# Side-chain requirements for a nanobody against PqqD

The target is pyrroloquinoline quinone biosynthesis protein PqqD from Planctomycetota, or possibly one domain of it: MNFKKPKKKQKGIITQDIGDEVVLRNADQKTIHVLNTTARIIWDICDGEHTVEDMEHQLRERFSIPDNVNVLDDILNTLNTLSEKGMLEEL

The starting binder is a nanobody (VHH): QVQLQESGGGLVQPGGSLRLSCAASGFTISGYWMSWVRQAPGKGLEVVSDIRDDDSRIYYADSVRGRFTISRDNAKNTLYLQMNSLKPEDTAVYYCAKWLHEPYFYELNYRGPGTQVTVSS

Here is the predicted structure of the unmutated complex.
């Protein structure tokens, strides 16, 4: 997947907060996933207005991530998983 | 082979109590994130409570906080849900669930066949 400004699927996704993590229920596919803290932050930014680079910037600032840690791969892998699980709008 | 078997459900009056049990085989529950999920009539699955692999984190849904208690007995390899002050809206099939850790998320790995809880006059 080549993501520009990923956006959450607007219908069919029901969320339940469980502390810093979130349960995602996909009503159309009848699947249940729990996003860990990092993936939840990426999910929360999937509003159609942020690029992958914007997401990297926010993650590095929130967690004080050193420049030598590869954050981009984590973001892309998370976005690919969300897309494969039907959690993102097709754009 | 992983197996989960719930028991302890039944018919109870509002304000009553039930204790659900989940006997596990094929794995040791102390090493895994375990949860109770429920499905009320006409609704989707809801995570009621979970207990993490080291007992350090316990979660309760707002609808049950203060009334339900999750625990496990490692010697019996059994997960419990003590349900007090039961309300009609607690009526549901209750499932014991084991989660699989993957990078960035957890996926529902196994659940049992469920046990029916009915809270009614």
């Amino acid at each position: 997947m080549n993501f520009k400004k990923p956006k959450k699927k607007q219908k069919g996704i029901i969320t339940q907060d469980i502390g810093d993590e979130v349960v995602l229920r996909n009503a159309d596919q009848k699947t249940i996933h729990v996003l860990n803290t990092t993936a939840r932050i990426i999910w929360d930014i999937c509003d159609g207005e942020h690029t992958v680079e914007d997401m990297e910037h926010q993650l590095r600032e929130r967690f004080s991530i050193p420049d030598n840690v590869n954050v981009l791969d984590d973001i892309l892998n998370t976005l690919n998983t969300l897309s494969e699980k039907g959690m993102l709008e097709e754009l | 082979q992983v197996q989960l078997q719930e028991s302890g459900g039944g018919l109870v009056q509002p304000g009553g109590s039930l204790r659900l049990s989940c006997a596990a085989s094929g794995f040791t529950i102390s090493g895994y994130w375990m949860s109770w999920v429920r499905q009320a009539p006409g609704k989707g699955l809801e995570v009621v409570s979970d207990i993490r692999d080291d007992d350090s984190r316990i979660y309760y849904a707002d609808s049950v906080r203060g009334r339900f208690t999750i625990s496990r007995d490692n010697a019996k390899n059994t997960l419990y849900l003590q349900m007090n002050s039961l309300k009609p809206e607690d009526t549901a099939v209750y499932y014991c669930a084991k989660w699989l850790h993957e990078p960035y998320f957890y996926e529902l790995n196994y659940r049992g066949p469920g046990t029916q809880v009915t809270v009614s006059s």

The site has two parts. The target's strands and adjoining loops present hydrophobic Ile18, Val23, Ile32 and Val34, acidic Asp20 and Glu21, and a stretch of backbone available for pairing. Beside them, its helices contribute Thr38, Ala39 and a surface running from Asp74 to Lys85. Numbering is sequential along each chain and follows no antibody scheme.

Every structure and binding effect described here is predicted by computation, not measured. Each mutant is made from, and compared with, the best design so far, called the working design.

## 1. P103G/F105I

In the binder's CDR3, Pro103 makes no stable contact, while Phe105 rests against target His33, Leu35 and Thr81. If P103G/F105I were made, binding would probably be greatly improved, and this mutant becomes the working design.

Ile105 keeps those partners and adds target Leu82. Binder Trp99 and Tyr104 also gain packing, although Tyr59 loses a hydrogen bond and Tyr106 some packing. A β-branched side chain may fit better between strand and helix, and glycine may relax the loop, but their contributions cannot be separated.

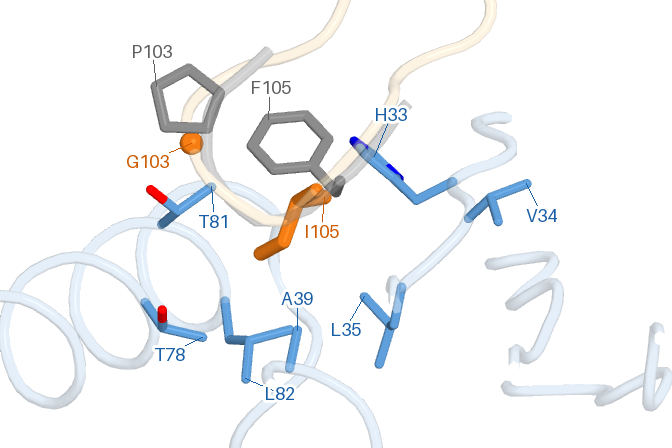
P103G/F105I near target His33, Leu35, Thr81 and Leu82, with old side chains gray, new ones orange and target residues blue. Only one of the repeated predictions is pictured each time, with dashes for its possible hydrogen bonds; the text goes by what most predictions agree on, which may be fewer bonds.

## 2. Y104G

Binder Tyr104 lies against target Asn36, Thr38, Ala39 and Asp74, hydrogen bonding to Asp74 and pairing its backbone with Asn36. Here Y104G is examined. Predicted binding is diminished, and tyrosine stays.

Glycine retains only the backbone bond. The loss of the ring's packing and the Asp74 bond probably accounts for the decline.

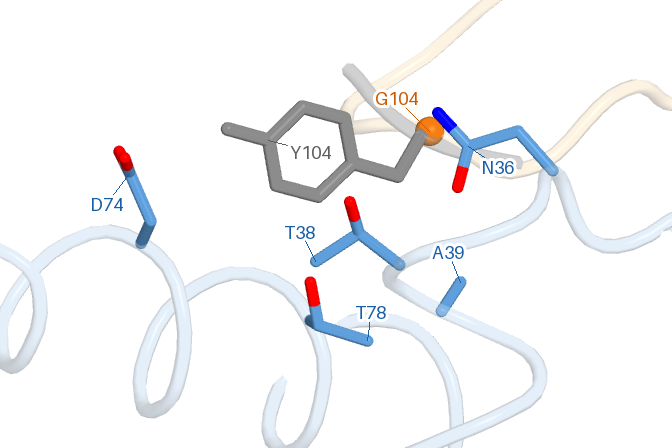
Y104G beside target Asn36, Thr38, Ala39 and Asp74.

## 3. L108E

Binder Leu108 touches target Ile32 and shares a backbone hydrogen bond with it. L108E can be thought of as a downgrade to predicted binding, and it is set aside.

Glu108 preserves both interactions. Elsewhere, binder Leu45 loses target Ile32, while binder Ile105 and Arg111 reach target Thr78 and the Lys30 backbone, respectively. These mixed shifts offer no clear explanation.

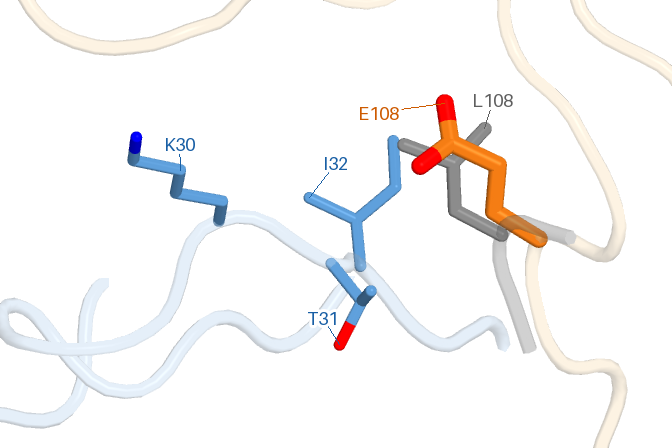
L108E beside target Lys30, Thr31 and Ile32.

## 4. W99G

Trp99 of CDR3 covers target Ile32, His33 and Val34. For the binder carrying W99G, modelled association is disfavored relative to the working design, which is retained.

Gly99 has no lasting contact. Binder Leu108 now touches target Val34, and binder Glu102 forms a salt bridge with target Lys85, but these apparently cannot replace a broad indole ring over a largely hydrophobic strand.

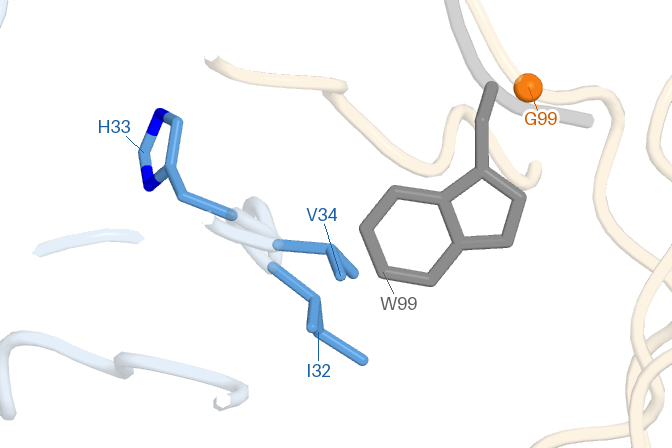
W99G over target Ile32, His33 and Val34.

## 5. W33A/I58A

Binder Trp33, in CDR1, contacts target Ile18 and Val34, whereas Ile58, in CDR2, has no regular partner. If W33A/I58A were made, binding would probably be improved. Both mutations are carried forward.

Neither alanine engages the target, but binder Tyr59 now meets target Glu21, and binder Asp50 approaches that same acid despite their like charges. Removing bulk may let CDR2 settle differently, though neither mutation can be credited alone.

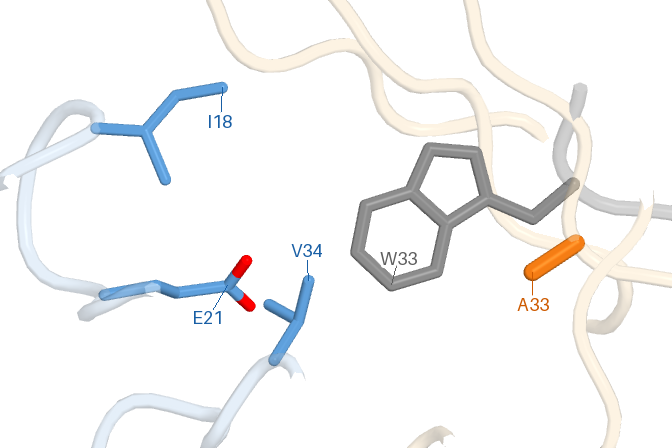
W33A near target Ile18, Glu21 and Val34.

## 6. I105L/Y106T

Binder Ile105 sits among target His33, Leu35, Thr81 and Leu82, and binder Tyr106 pairs its backbone with target Val34. Here I105L/Y106T is examined. Computed binding is sharply diminished, and the pair is discarded.

Both new residues keep these contacts, while binder Val47 and Tyr59 lose their packing against target Ile18 and Glu21, respectively. Altered side-chain shapes in CDR3 may shift how the whole nanobody sits.

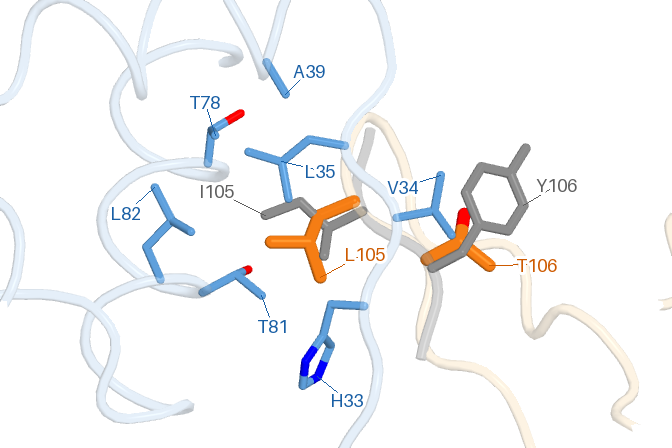
I105L/Y106T among target His33, Val34, Leu35, Thr81 and Leu82.

## 7. I105Y/E107Q

Binder Ile105 fills the space between strand and helix, and Glu107 touches target His33 and forms a salt bridge with target Lys85. I105Y/E107Q amounts to a large predicted downgrade and is not kept.

The mutant cannot be placed reliably on the target, so its contacts are unknown. Tyrosine may be too large and polar for that space, and glutamine lacks the charge for a salt bridge.

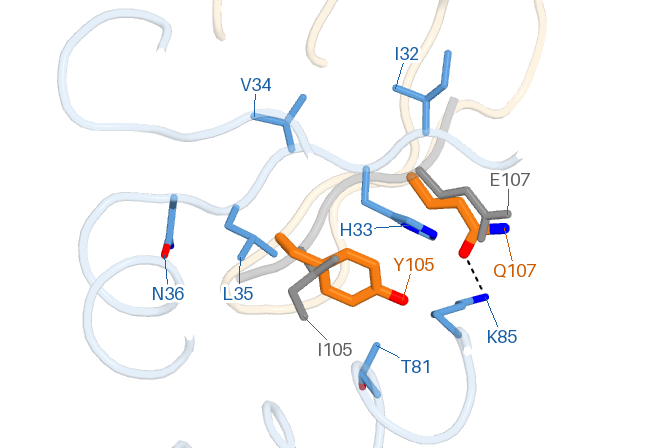
I105Y/E107Q with target His33, Leu35, Thr81 and Lys85.

## 8. L108E

Binder Leu108 still contacts target Ile32 through packing and a backbone bond, now in a design containing W33A/I58A. For the binder carrying L108E, predicted association is favored over the working design, and the mutation is adopted.

Glu108 makes the same contacts, which leaves the gain unexplained. Set against mutant 3, the result suggests that a mutation's effect can reverse with the surrounding sequence.

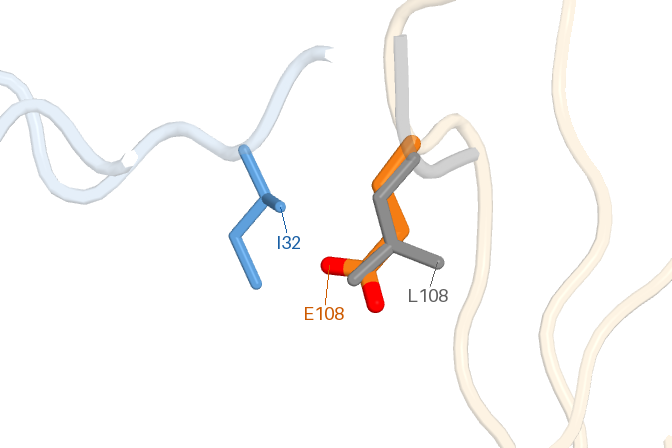
L108E beside target Ile32.

## 9. Y104G

With Glu108 in place, binder Tyr104 still spans target Asn36, Thr38, Ala39 and Asp74. If Y104G were made here, binding would probably be compromised, so the working design stands.

The backbone bond to target Asn36 survives. Binder Gly103 gains a hydrogen bond to target Thr78, and binder Tyr106 leans on target Val34, but these seem insufficient to offset the missing ring.

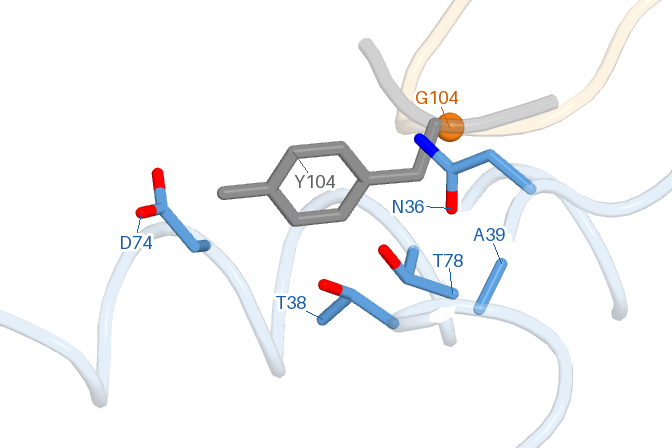
Y104G near target Asn36, Ala39, Asp74 and Thr78.

## 10. Y59K

Tyr59 of CDR2 lies against target Ile18 and Glu21. Here Y59K is examined. Predicted binding is enhanced, and the mutant becomes the working design.

Lys59 preserves both contacts and adds a salt bridge to target Asp20, while binder Glu107 gains a hydrogen bond to target His33. Lysine plausibly suits this patch because its methylene chain supplies packing and its amine complements the acidic loop.

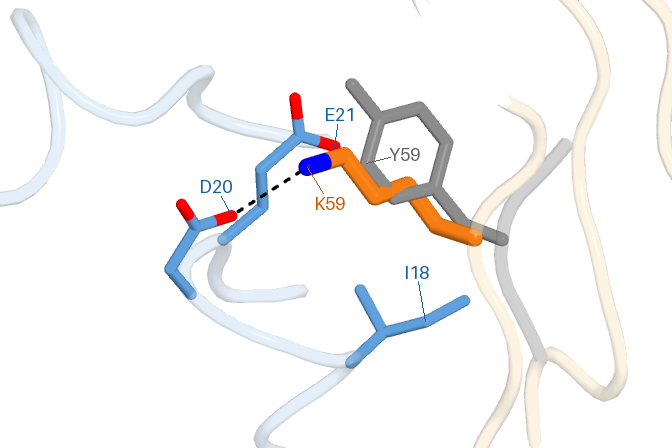
Y59K beside target Ile18, Asp20 and Glu21.

## 11. Y104V/E107Q

Binder Tyr104 reaches from target Asn36 to Asp74, and binder Glu107 engages target His33 and Lys85. Y104V/E107Q can be regarded as a severe downgrade to modelled binding, and it is dropped.

Val104 keeps the backbone bond and touches target Ala39 and Thr78, but not Asp74. Gln107 hydrogen bonds to both former partners without forming a salt bridge. Shorter reach and lost charge may both contribute.

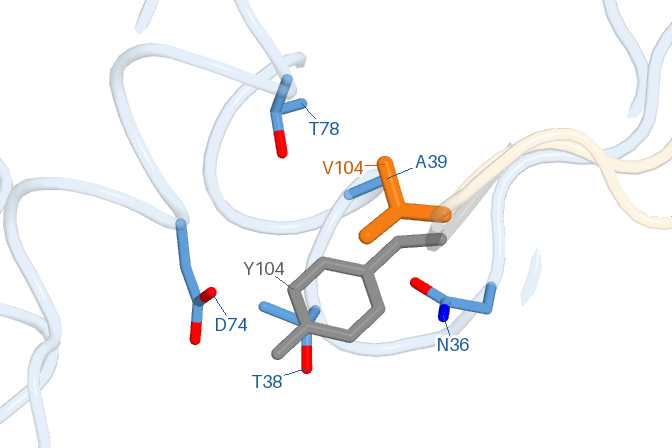
Y104V near target Asn36, Ala39, Asp74 and Thr78.

## 12. K59Y/E102R

Binder Lys59 pairs with target Asp20, while Glu102 of CDR3 touches target Thr81 and lies near the like-charged target Glu84. For the binder carrying K59Y/E102R, predicted association is strongly disfavored, and the working design is unchanged.

Tyr59 forfeits the Asp20 salt bridge. Arg102 gains one with target Glu84 but approaches target Lys85, apparently exchanging one repulsion for another. Undoing Y59K probably explains part of the loss; the arginine's share is not isolated.

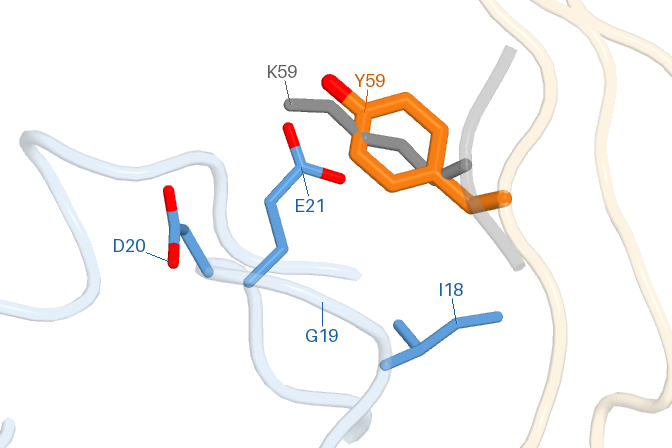
K59Y beside target Ile18, Asp20 and Glu21.

## 13. Y104L/E107L

Binder Tyr104 hydrogen bonds to target Asp74, and binder Glu107 makes polar contacts with target His33 and Lys85. If Y104L/E107L were made, binding would probably be badly compromised. Neither leucine is retained.

Leu104 still rests on target Asn36, Thr38 and Ala39, and Leu107 on target His33 and Lys85, but those polar bonds vanish. Binder Ile105 also loses target His33. Hydrophobic contact alone appears inadequate for this pair of positions.

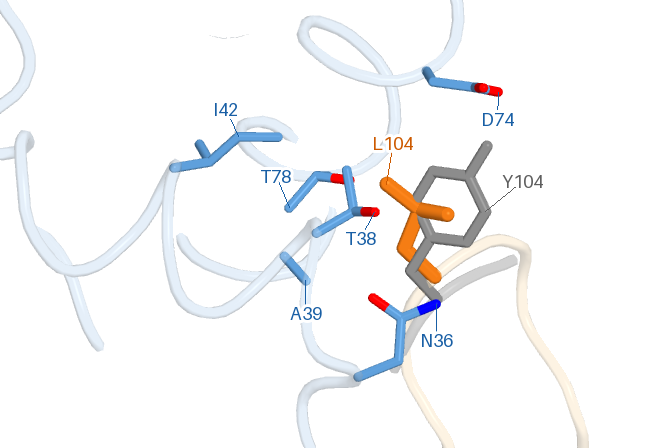
Y104L near target Asn36, Thr38, Ala39 and Asp74.

## 14. Y106D

The only persistent contact of binder Tyr106 is its backbone bond with target Val34. Here Y106D is examined. Expected binding is greatly diminished, and tyrosine remains.

Asp106 keeps that bond, but binder Glu102 leaves target Thr81 and binder Glu107 loses its hydrogen bond to target His33. The tyrosine may support the loop's conformation in a way that a short, charged side chain cannot.

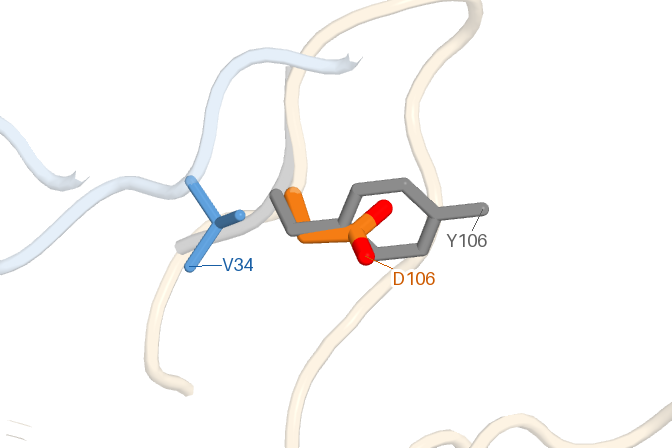
Y106D beside target Val34.

## 15. E107R

Binder Glu107 hydrogen bonds to target His33 and pairs with the charge of target Lys85. E107R represents a major downgrade to predicted binding and is rejected.

Arg107 touches target Thr31 and His33 but places a positive charge beside Lys85. Binder Glu102 takes up a salt bridge with that lysine, evidently without compensating. This single mutation supports a preference for an acid at 107.

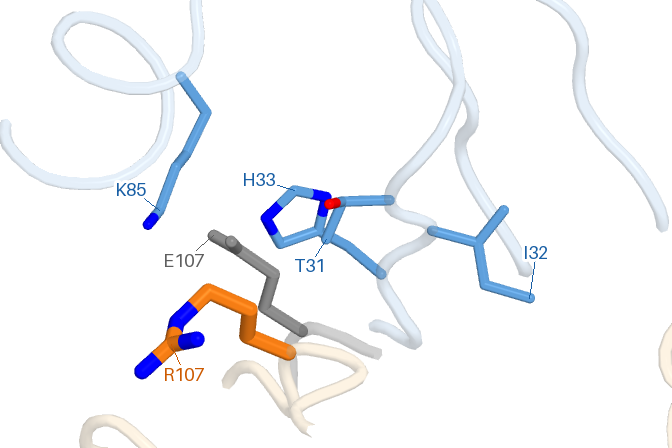
E107R among target Thr31, His33 and Lys85.

## 16. R52Y/Y104A

Arg52 of CDR2 forms a salt bridge with target Glu21, and binder Tyr104 covers target Asn36, Thr38, Ala39 and Asp74. For the binder carrying R52Y/Y104A, computed association is heavily disfavored relative to the working design, which stays.

Tyr52 lies against Glu21 and hydrogen bonds to it, without charge pairing. Ala104 keeps only the backbone bond and the Ala39 contact. Both parts of the site probably suffer, in unknown proportion.

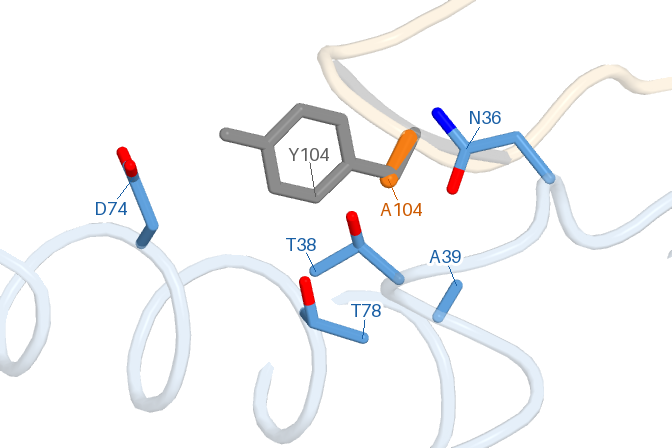
Y104A near target Asn36, Ala39 and Asp74.

## 17. I105L

Binder Ile105 nestles against target His33, Leu35, Thr81 and Leu82. If I105L were made alone, binding would probably be severely compromised, so isoleucine is kept.

Leu105 loses His33 while holding the other partners. Because the residues are isomers, shape is the likely cause: branching at the β-carbon may favor both the local fit and an extended backbone.

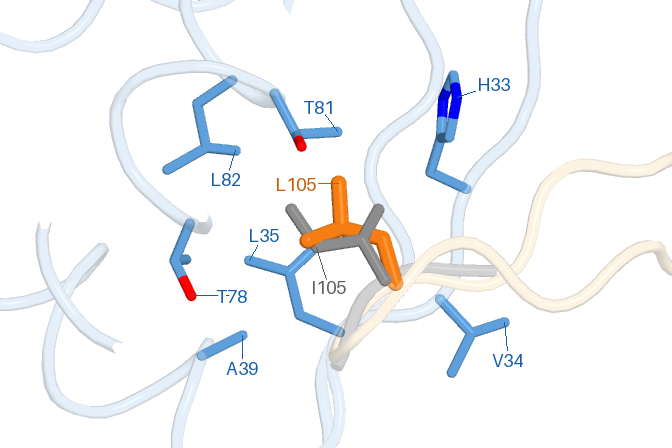
I105L among target His33, Leu35, Thr81 and Leu82.

## 18. Y106N

Binder Tyr106 pairs with target Val34 through its main chain. Here Y106N is examined. Modelled binding is steeply diminished, and the mutation is left out.

Asn106 maintains the pairing, but binder Glu102 and Tyr104 lose target Thr81 and Ala39, respectively. Since asparagine is neutral, charge alone is unlikely to explain the earlier aspartate result.

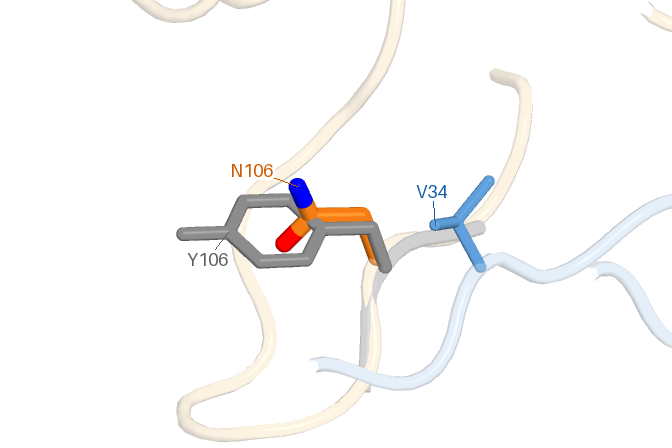
Y106N beside target Val34.

## 19. Y106H

Y106H puts a smaller, more polar ring in place of binder Tyr106, the backbone partner of target Val34. It can be thought of as a large downgrade to predicted binding, and it is not adopted.

His106 keeps the backbone bond, with the same neighboring losses as asparagine. Tyrosine's larger ring may brace CDR3, although its direct contacts do not reveal why it matters.

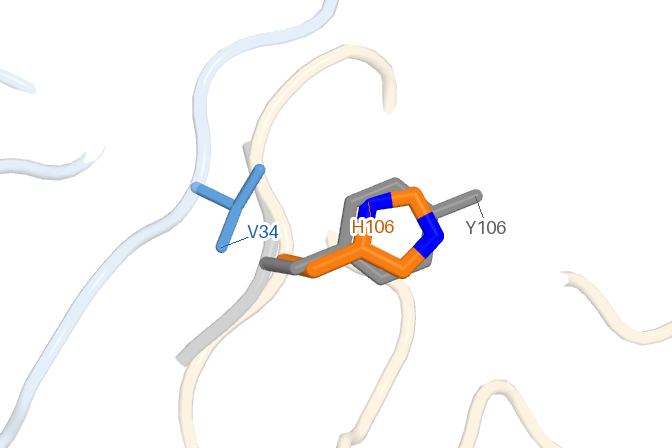
Y106H beside target Val34.

## The final design and what the target favors

The best design overall carries W33A/I58A/Y59K/P103G/F105I/L108E and is predicted to bind far better than the starting nanobody.

Its sequence is: QVQLQESGGGLVQPGGSLRLSCAASGFTISGYAMSWVRQAPGKGLEVVSDIRDDDSRAKYADSVRGRFTISRDNAKNTLYLQMNSLKPEDTAVYYCAKWLHEGYIYEENYRGPGTQVTVSS

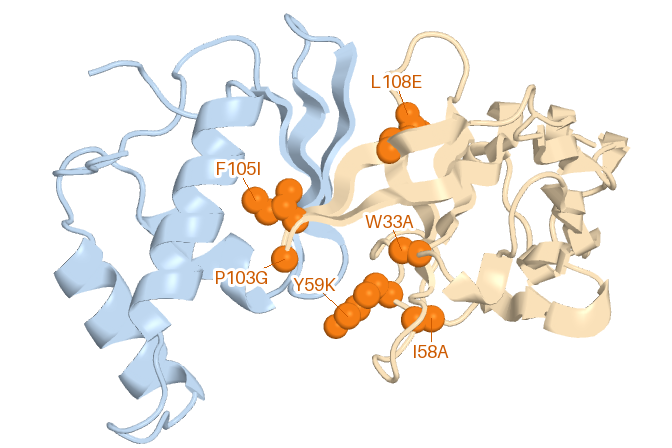
The final complex, with the target pale blue, the binder pale orange and side chains that differ from the start as orange spheres.

The predictions favor a CDR3 whose backbone at 104, 106 and 108 pairs with target Asn36, Val34 and Ile32. Around that pairing they favor tryptophan at 99 to cover the strand, tyrosine at 104 to reach target Asp74, isoleucine at 105 between strand and helix, tyrosine at 106, and an acid at 107 facing target Lys85. In CDR2, lysine at 59 and probably arginine at 52 suit target Asp20 and Glu21, while framework Leu45 and Val47 supply backbone hydrogen bonds to target Arg25 and Gln16. Binder position 33 need not be bulky, at least alongside I58A, and glutamate at 108 is favored only once those two alanines are present.

The predictions disfavor stripping the rings from 99 or 104, putting smaller polar residues at 106, reversing the charge at 107, and even exchanging isoleucine for leucine at 105. Backbone pairing survives in many disfavored mutants, so this target appears to require matching side-chain shape and charge as well.